# Fitting a minibinder to a DinB-like protein

A phenylalanine carried on a loop is the most distinctive residue of this site on the target, a DinB-like domain-containing protein from Bacteroidota. The site also takes in a helix bearing an aspartate and a tyrosine, and an adjacent histidine and proline pair.

Target sequence: MIREDLRNTIDLWTRDIEELSFEQLCKKPSPNSWSLGQVCMHLIDATHYFLEQAVICSSNNENSNEEMKPNAKIMFVDNEFPNERIEGPPSNSFTLQPKSKEEILSSFAKIKESIVHVERQVSNSTHEGKTKHPGLGYFSATEWLQFAEMHFRHHFRQRDRIMAFLKID

Starting minibinder, 78 residues: MLEELMAAVEEIFKKYDIPYSERMVRRLAEGAQEVMKEKGLSKEEIMELLDKEYETGGGIRFFFGDGSDSDSSDSDDD

Co-folded model of the target and the binder:
Amino acid sequence: MIREDLRNTIDLWTRDIEELSFEQLCKKPSPNSWSLGQVCMHLIDATHYFLEQAVICSSNNENSNEEMKPNAKIMFVDNEFPNERIEGPPSNSFTLQPKSKEEILSSFAKIKESIVHVERQVSNSTHEGKTKHPGLGYFSATEWLQFAEMHFRHHFRQRDRIMAFLKID
Amino acid sequence: MLEELMAAVEEIFKKYDIPYSERMVRRLAEGAQEVMKEKGLSKEEIMELLDKEYETGGGIRFFFGDGSDSDSSDSDDD
Repeated sequence: MIREDLRNTIDLWTRDIEELSFEQLCKKPSPNSWSLGQVCMHLIDATHYFLEQAVICSSNNENSNEEMKPNAKIMFVDNEFPNERIEGPPSNSFTLQPKSKEEILSSFAKIKESIVHVERQVSNSTHEGKTKHPGLGYFSATEWLQFAEMHFRHHFRQRDRIMAFLKID
Repeated sequence: MLEELMAAVEEIFKKYDIPYSERMVRRLAEGAQEVMKEKGLSKEEIMELLDKEYETGGGIRFFFGDGSDSDSSDSDDD
């Protein structure tokens, strides 16, 4: 089983973004879908939240005896989000477009810097706290980090669909 | 207007028991402000739309690991 590193996965995203113009990044395939830029903004915001949770878990022992739900345990063992996620109504219609290509690239770079610090803090901590994911139960610090990497990979199919719309290989 | 939208977003997160950070609230409020400007909507109208999204659970899925385009883009294939 090949272990995916969150920083390496972000580098894959960075390479794709570097090859696109700002106009391409903001182009939506349809009114009801995200542009690739909006996907990136979503990934940036979500990952900041996941890193914050990892820090909280490393700062205390609250909820240390709690666990993730059984379906989440399967997801973490497989190390990927399920392919058969049932899509609800369109969510988060208000996701910002990026203000520039540089905003995306600098945000990815900042997240990679933050990961180094968060991983060090988690590694050096003796605390075993957990925080709740509203749909999947309680995650430890390392589980939040694994979740962040899986989340980036989850969006690769969406990236591929948008790239095909833009007619980019 | 942004501070007012942030307060309203925070009330929605509390209403639906959504854990949140100041960053999450600000980003969503900024997005709502842009949609208001683009479509000529009032604060009340945009907040009704936002409330509807969270009532159905879509916003939580999107933020925590399920985006609006996580399916095969069935709604996107216009």

That phenylalanine, target F94, rests against hydrophobic side chains from binder helices 2 and 3. Binder R23 and R27 form salt bridges with target D45, while helix 4 lays F62, F63 and F64 across target H42, Y49 and H133. All structures and binding effects here are predictions from a model, and experiments might show something different. Each variant is compared with its parent, the best design up to that point.

## 1. E53L+F62V

With E53L+F62V, predicted binding is essentially unchanged. In helix 3, leucine gives up the glutamate's contact with target S91. In helix 4, F62 lies against target W34, H42 and N92, with a backbone hydrogen bond to H42, whereas valine meets target P89 in a shifted pose. The shift may absorb the loss of the ring. The parent stays.

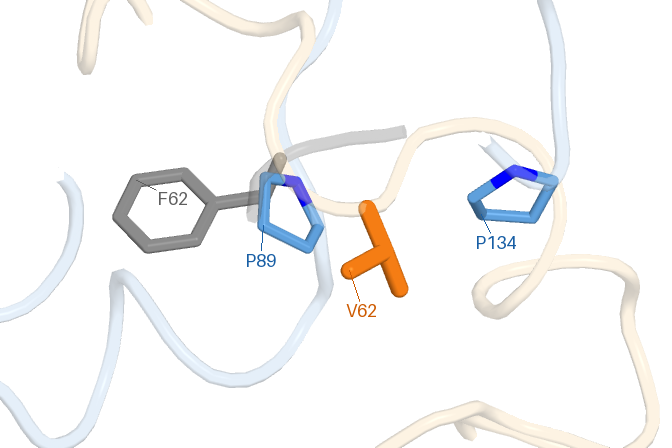
F62V near target P89 and P134, with the old binder overlaid on the new pose, the old side chain gray, the new one orange and target residues blue. Each close-up shows one of several predicted models, with close polar atoms joined by dashes; the text goes by what most predictions agree on, which may be fewer bonds.

## 2. S73Q

S73Q leaves predicted affinity about the same and is not kept. The pose moves, but neither serine nor glutamine holds a lasting contact from this position in the binder's acidic tail.

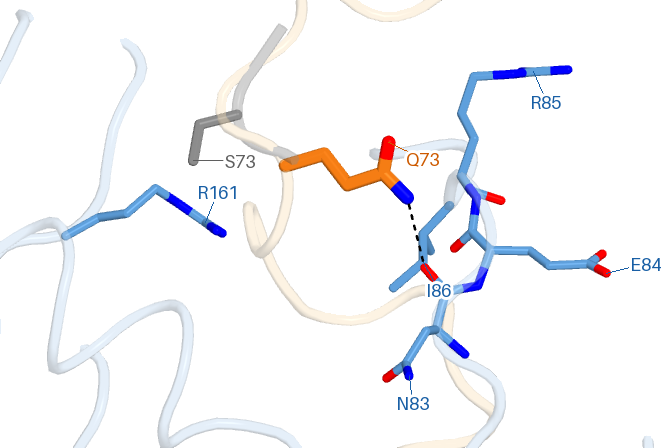
S73Q near target R85, I86 and R161, with the old binder overlaid on the new pose.

## 3. I60W+F62V

I60W+F62V is expected to have little effect on affinity. Position 60, in helix 4, trades target P134 for H133, and V62 only grazes target H42, S91 and N92. As the binder resettles, its R61 reaches target I86. Gains and losses may cancel, and the parent stands.

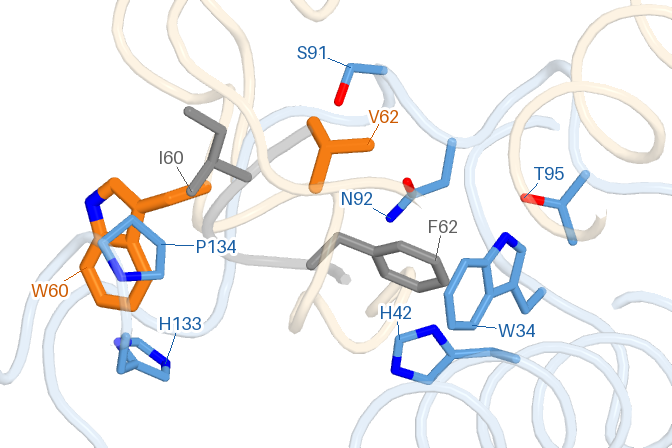
I60W+F62V with target W34, H42, H133 and P134.

## 4. F62R+D69S

Predicted binding holds about level with F62R+D69S, so neither is retained. In a shifted pose, R62 lies against target W34 and P89 and hydrogen bonds to N92, a plausible stand-in for the ring given its long stem and polar tip. In the tail, S69 loses a glancing contact with target E87, which binder S73 now touches.

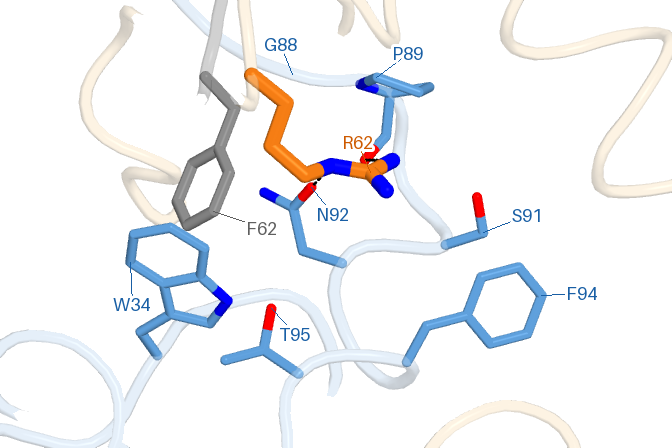
F62R among target W34, P89 and N92.

## 5. D71Y+D76L

For D71Y+D76L, predicted affinity is close to the parent's. Tyrosine removes a negative charge from beside target E87 but only brushes its new neighbours, and L76 leans on target R161. Binder D69 also gains a salt bridge to that arginine. These tail contacts look favorable and do not explain the flat result. The pair is dropped.

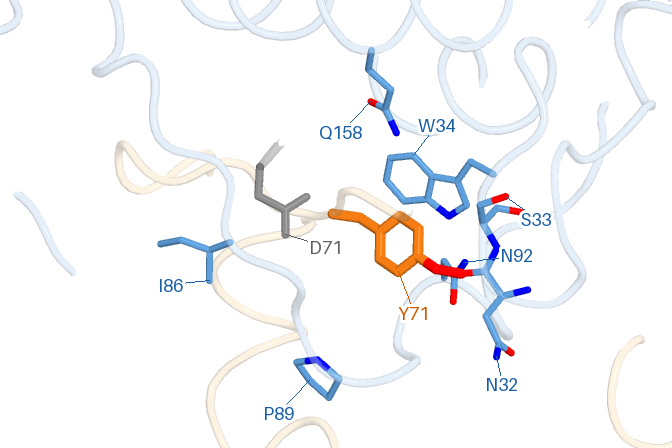
D71Y near target W34, I86, N92 and Q158, with the old binder overlaid on the new pose.

## 6. L49F

L49F makes no appreciable difference to predicted binding and is set aside. The helix 3 leucine scarcely reaches target F94, while phenylalanine covers target P90, S91 and F94 as the pose adjusts. Extra packing on this loop apparently adds little.

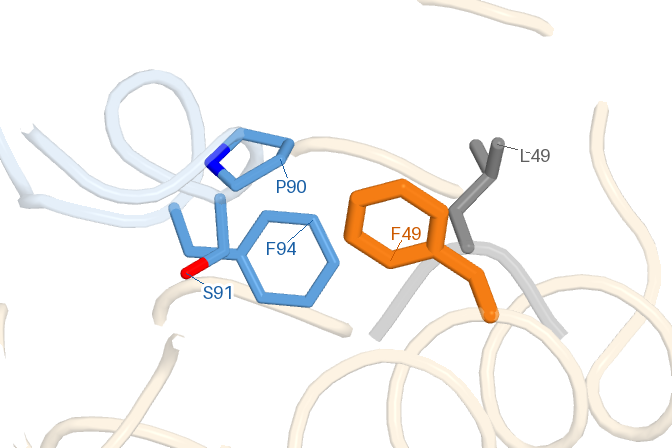
L49F beside target P90, S91 and F94.

## 7. R23V

R23V is expected to reduce affinity. In helix 2, arginine pairs with target D45 and lies along H48, and valine has neither the charge nor the reach to do the same. That is a likely cause, although the variant cannot be placed reliably on the target, so its contacts are unknown. R23 stays.

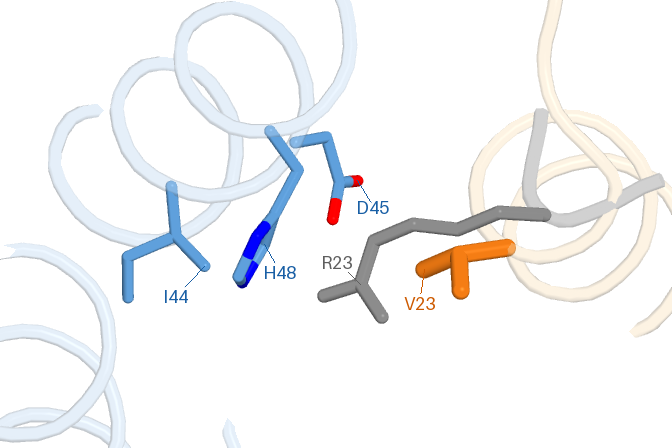
R23V with target I44, D45 and H48.

## 8. G58I+F62V

With G58I+F62V, predicted binding is improved, and this variant becomes the parent. Glycine in helix 4 hardly meets target S91, but isoleucine supplies a hydrophobic side chain against target I86 and P89. V62 keeps target W34 and adds P89, giving up H42 and N92. The pose shifts, bringing binder V35 onto target S93 and binder L49 onto target P90. The earlier neutral pairs containing F62V suggest a role for I58, but neither substitution is tested alone.

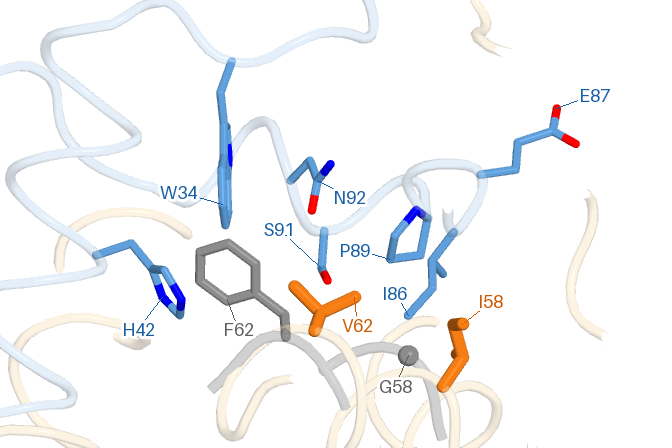
G58I+F62V with target W34, H42, I86 and P89.

## 9. I46A

Predicted affinity is higher with I46A, which is carried forward. Shortening this helix 3 side chain nearly removes its contact with target F94, and the binder repositions. Its S21 now touches target Y49 and hydrogen bonds to E52, and its V62 backbone bonds to target H42, while some contacts with target P90, S91 and L96 go. The smaller residue probably lets the binder settle toward the target helix.

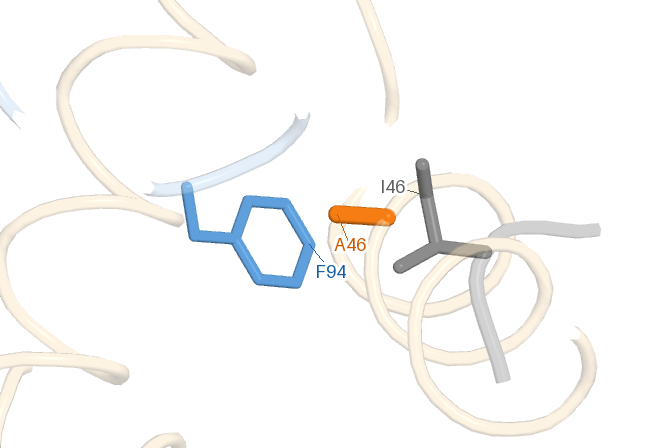
I46A beside target F94.

## 10. S21I+D69S

S21I+D69S is expected to reduce affinity sharply and is rejected. In the loop before helix 2, I21 still touches target Y49 but has no hydroxyl for target E52. Binder R23 also loses its salt bridge to target D45, while S69 gains a backbone hydrogen bond to target H154. The lost polar contacts are the likelier cause, though the two substitutions are not separated.

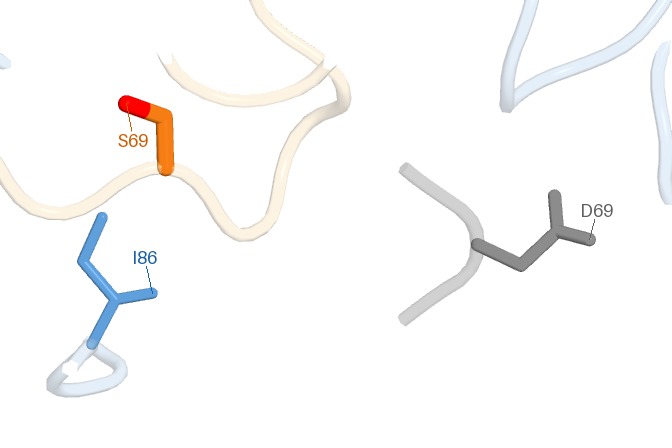
D69S near target I86, with the old binder overlaid on the new pose.

## 11. P19N

P19N is expected to enhance affinity and joins the parent. Proline in this loop simply rests on target P134. Asparagine hydrogen bonds to target Y49, Q53 and the K132 backbone, and its own backbone also bonds to Y49. Binder I18 takes over the contact with target P134. The gain plausibly comes from offering polar groups that proline lacks without sacrificing that packing.

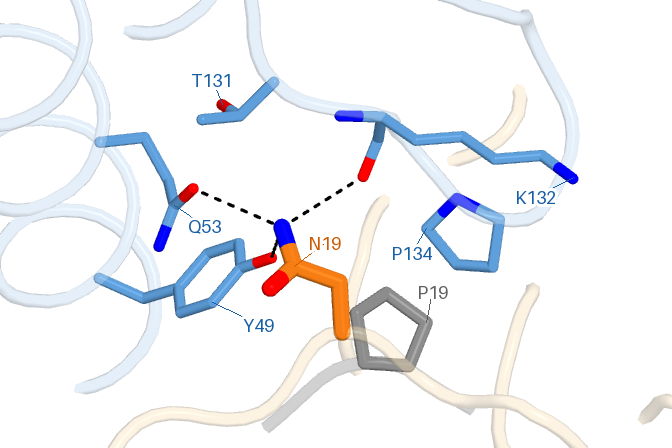
P19N among target Y49, Q53, K132 and P134.

## 12. M24R+F63L

Predicted affinity is much lower for M24R+F63L. In helix 2, R24 keeps methionine's contact with target Y49 and pairs with D45, but binder R23 loses its own bridge to that aspartate. In helix 4, leucine abandons the ring's packing on target D45 and Y49 and merely skims H42. Competition between arginines, the missing ring, or both could be responsible. The parent is retained.

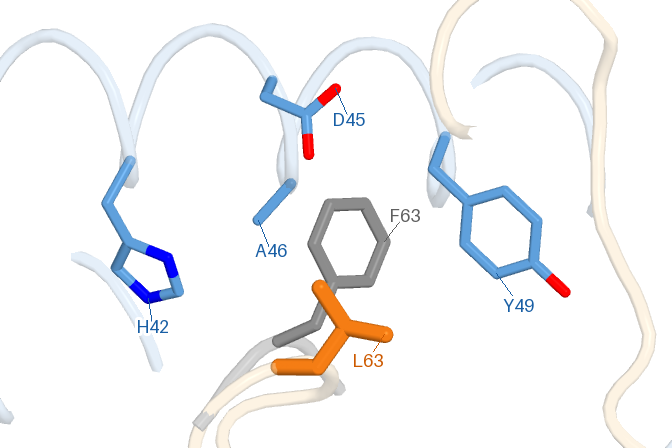
F63L with target H42, D45, A46 and Y49.

## 13. L49K

L49K leaves predicted binding much as it was and is not adopted. Like leucine, lysine makes only marginal contact around target F94. Taken with L49F, this suggests a tolerant position at the rim of the interface.

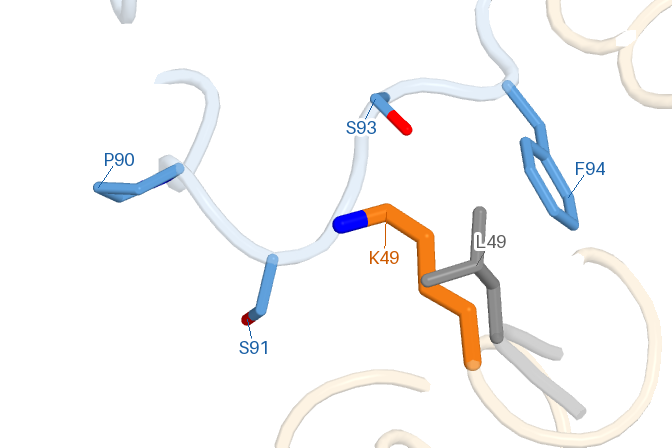
L49K near target S91, S93 and F94.

## 14. S72D

Little change in affinity is expected from S72D, and the parent stays. Serine in the tail grazes target P89, whereas aspartate forms a salt bridge with target R85. A charge pair on a presumably mobile tail may barely repay the cost of shedding water and holding still.

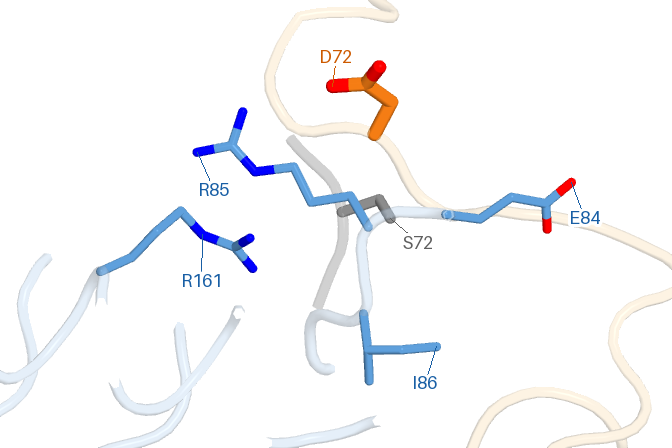
S72D with target E84, R85, I86 and R161.

## 15. L28F+G65W

With L28F+G65W, predicted binding is reduced. F28 in helix 2 sits more fully on target F94 than leucine does. Just past helix 4, W65 reaches target M75, F81, L136 and F147, and its backbone bonds to target H151 in place of H133. The pose moves, and binder V62 loses its backbone bond to target H42. The added bulk may pull helix 4 out of register, though neither substitution can be singled out. Both are dropped.

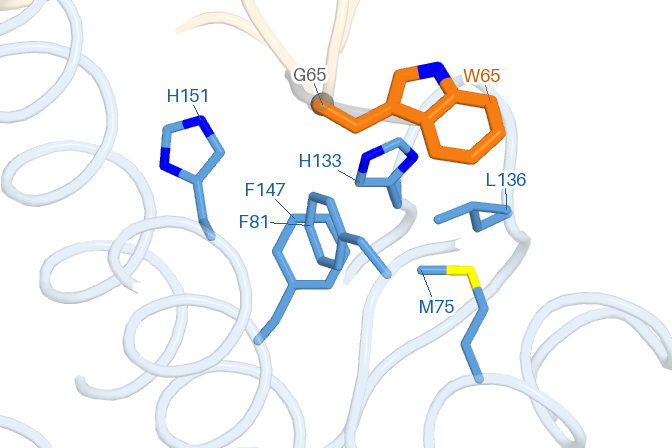
G65W among target M75, F81, H133, L136, F147 and H151.

## 16. G67V

Predicted affinity is about the same with G67V, which is not kept. Glycine early in the tail sits loosely by target M75, F81 and P82. Valine makes firmer contact with P82, apparently too small a patch to matter.

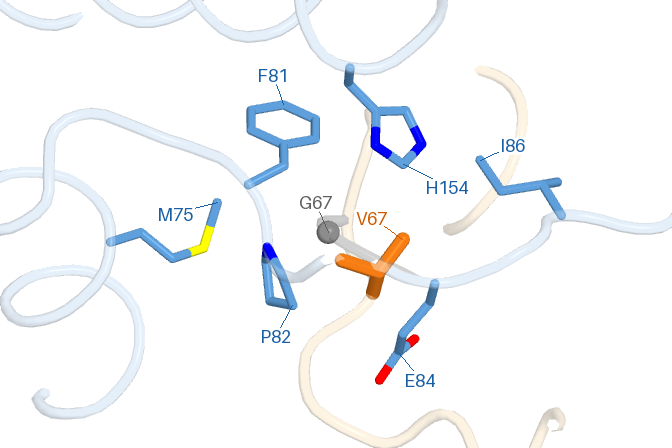
G67V near target M75, F81 and P82.

## 17. G67Y

G67Y leaves predicted binding effectively unchanged. Unlike glycine, the ring spreads over target F81, P82, I86 and H154, but the pose shifts and binder N19 loses a hydrogen bond to target Y49. As with valine, filling this space seems to bring no net benefit, so glycine remains.

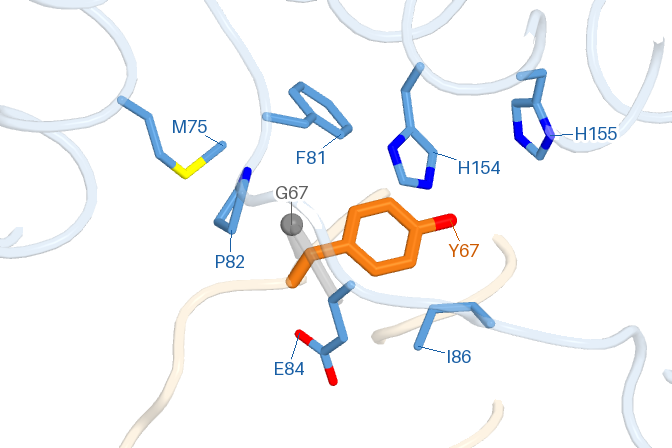
G67Y with target F81, P82, I86 and H154.

## 18. R27P

Predicted affinity is lower with R27P, and the parent stands. Proline still touches target D45 but cannot form arginine's salt bridge, and it may distort helix 2. Binder R23 switches from target D45 to E52, and binder F63 also leaves the aspartate. Lost charge pairing and backbone strain could both contribute.

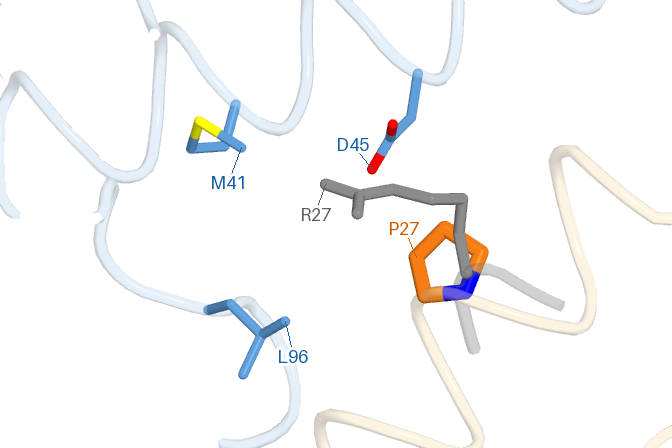
R27P with target M41, D45 and L96.

## The final design

The best design is variant 11, which carries P19N+I46A+G58I+F62V. Its predicted affinity is much higher than that of the start, and its interface is modelled with confidence.

Final sequence: MLEELMAAVEEIFKKYDINYSERMVRRLAEGAQEVMKEKGLSKEEAMELLDKEYETGIGIRVFFGDGSDSDSSDSDDD

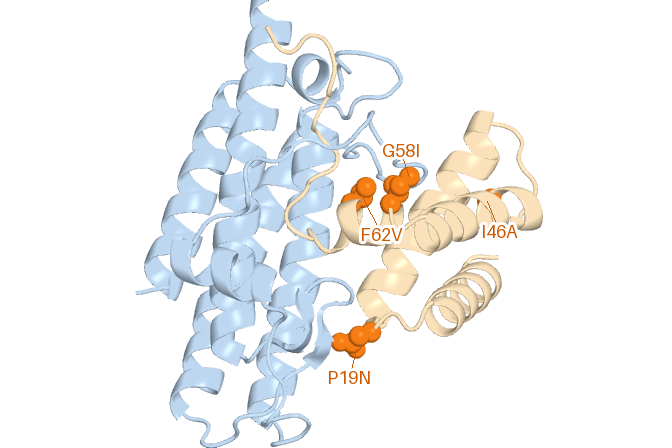
The whole final complex, with the target pale blue, the binder pale orange and the side chains that differ from the start as orange spheres.

## What this target wants from a binder

The predictions favor a binder centred on target D45 and Y49. The aspartate is best served by arginines at binder positions 23 and 27, and every variant that loses the R23 salt bridge has lower predicted affinity. Around target Y49, the favored arrangement combines packing from binder M24, F63 and F64 with small polar residues, N19 and S21, that hydrogen bond to target Q53 and E52 respectively. Backbone bonds from binder V62 to target H42, and from binder F64 and G65 to target H133, appear to seat helix 4.

On the loop bearing target P90 and F94, the predictions favor hydrophobic residues of moderate size: binder V35 and L50, I58 together with V62, and just an alanine at 46. Binder position 49 is tolerant, and added tail contacts bring no clear predicted gain. The changes to avoid are valine at 23, proline at 27 and, on the evidence of paired substitutions only, removing the hydroxyl at 21, adding an arginine at 24 while shrinking 63, or enlarging 28 and 65 together.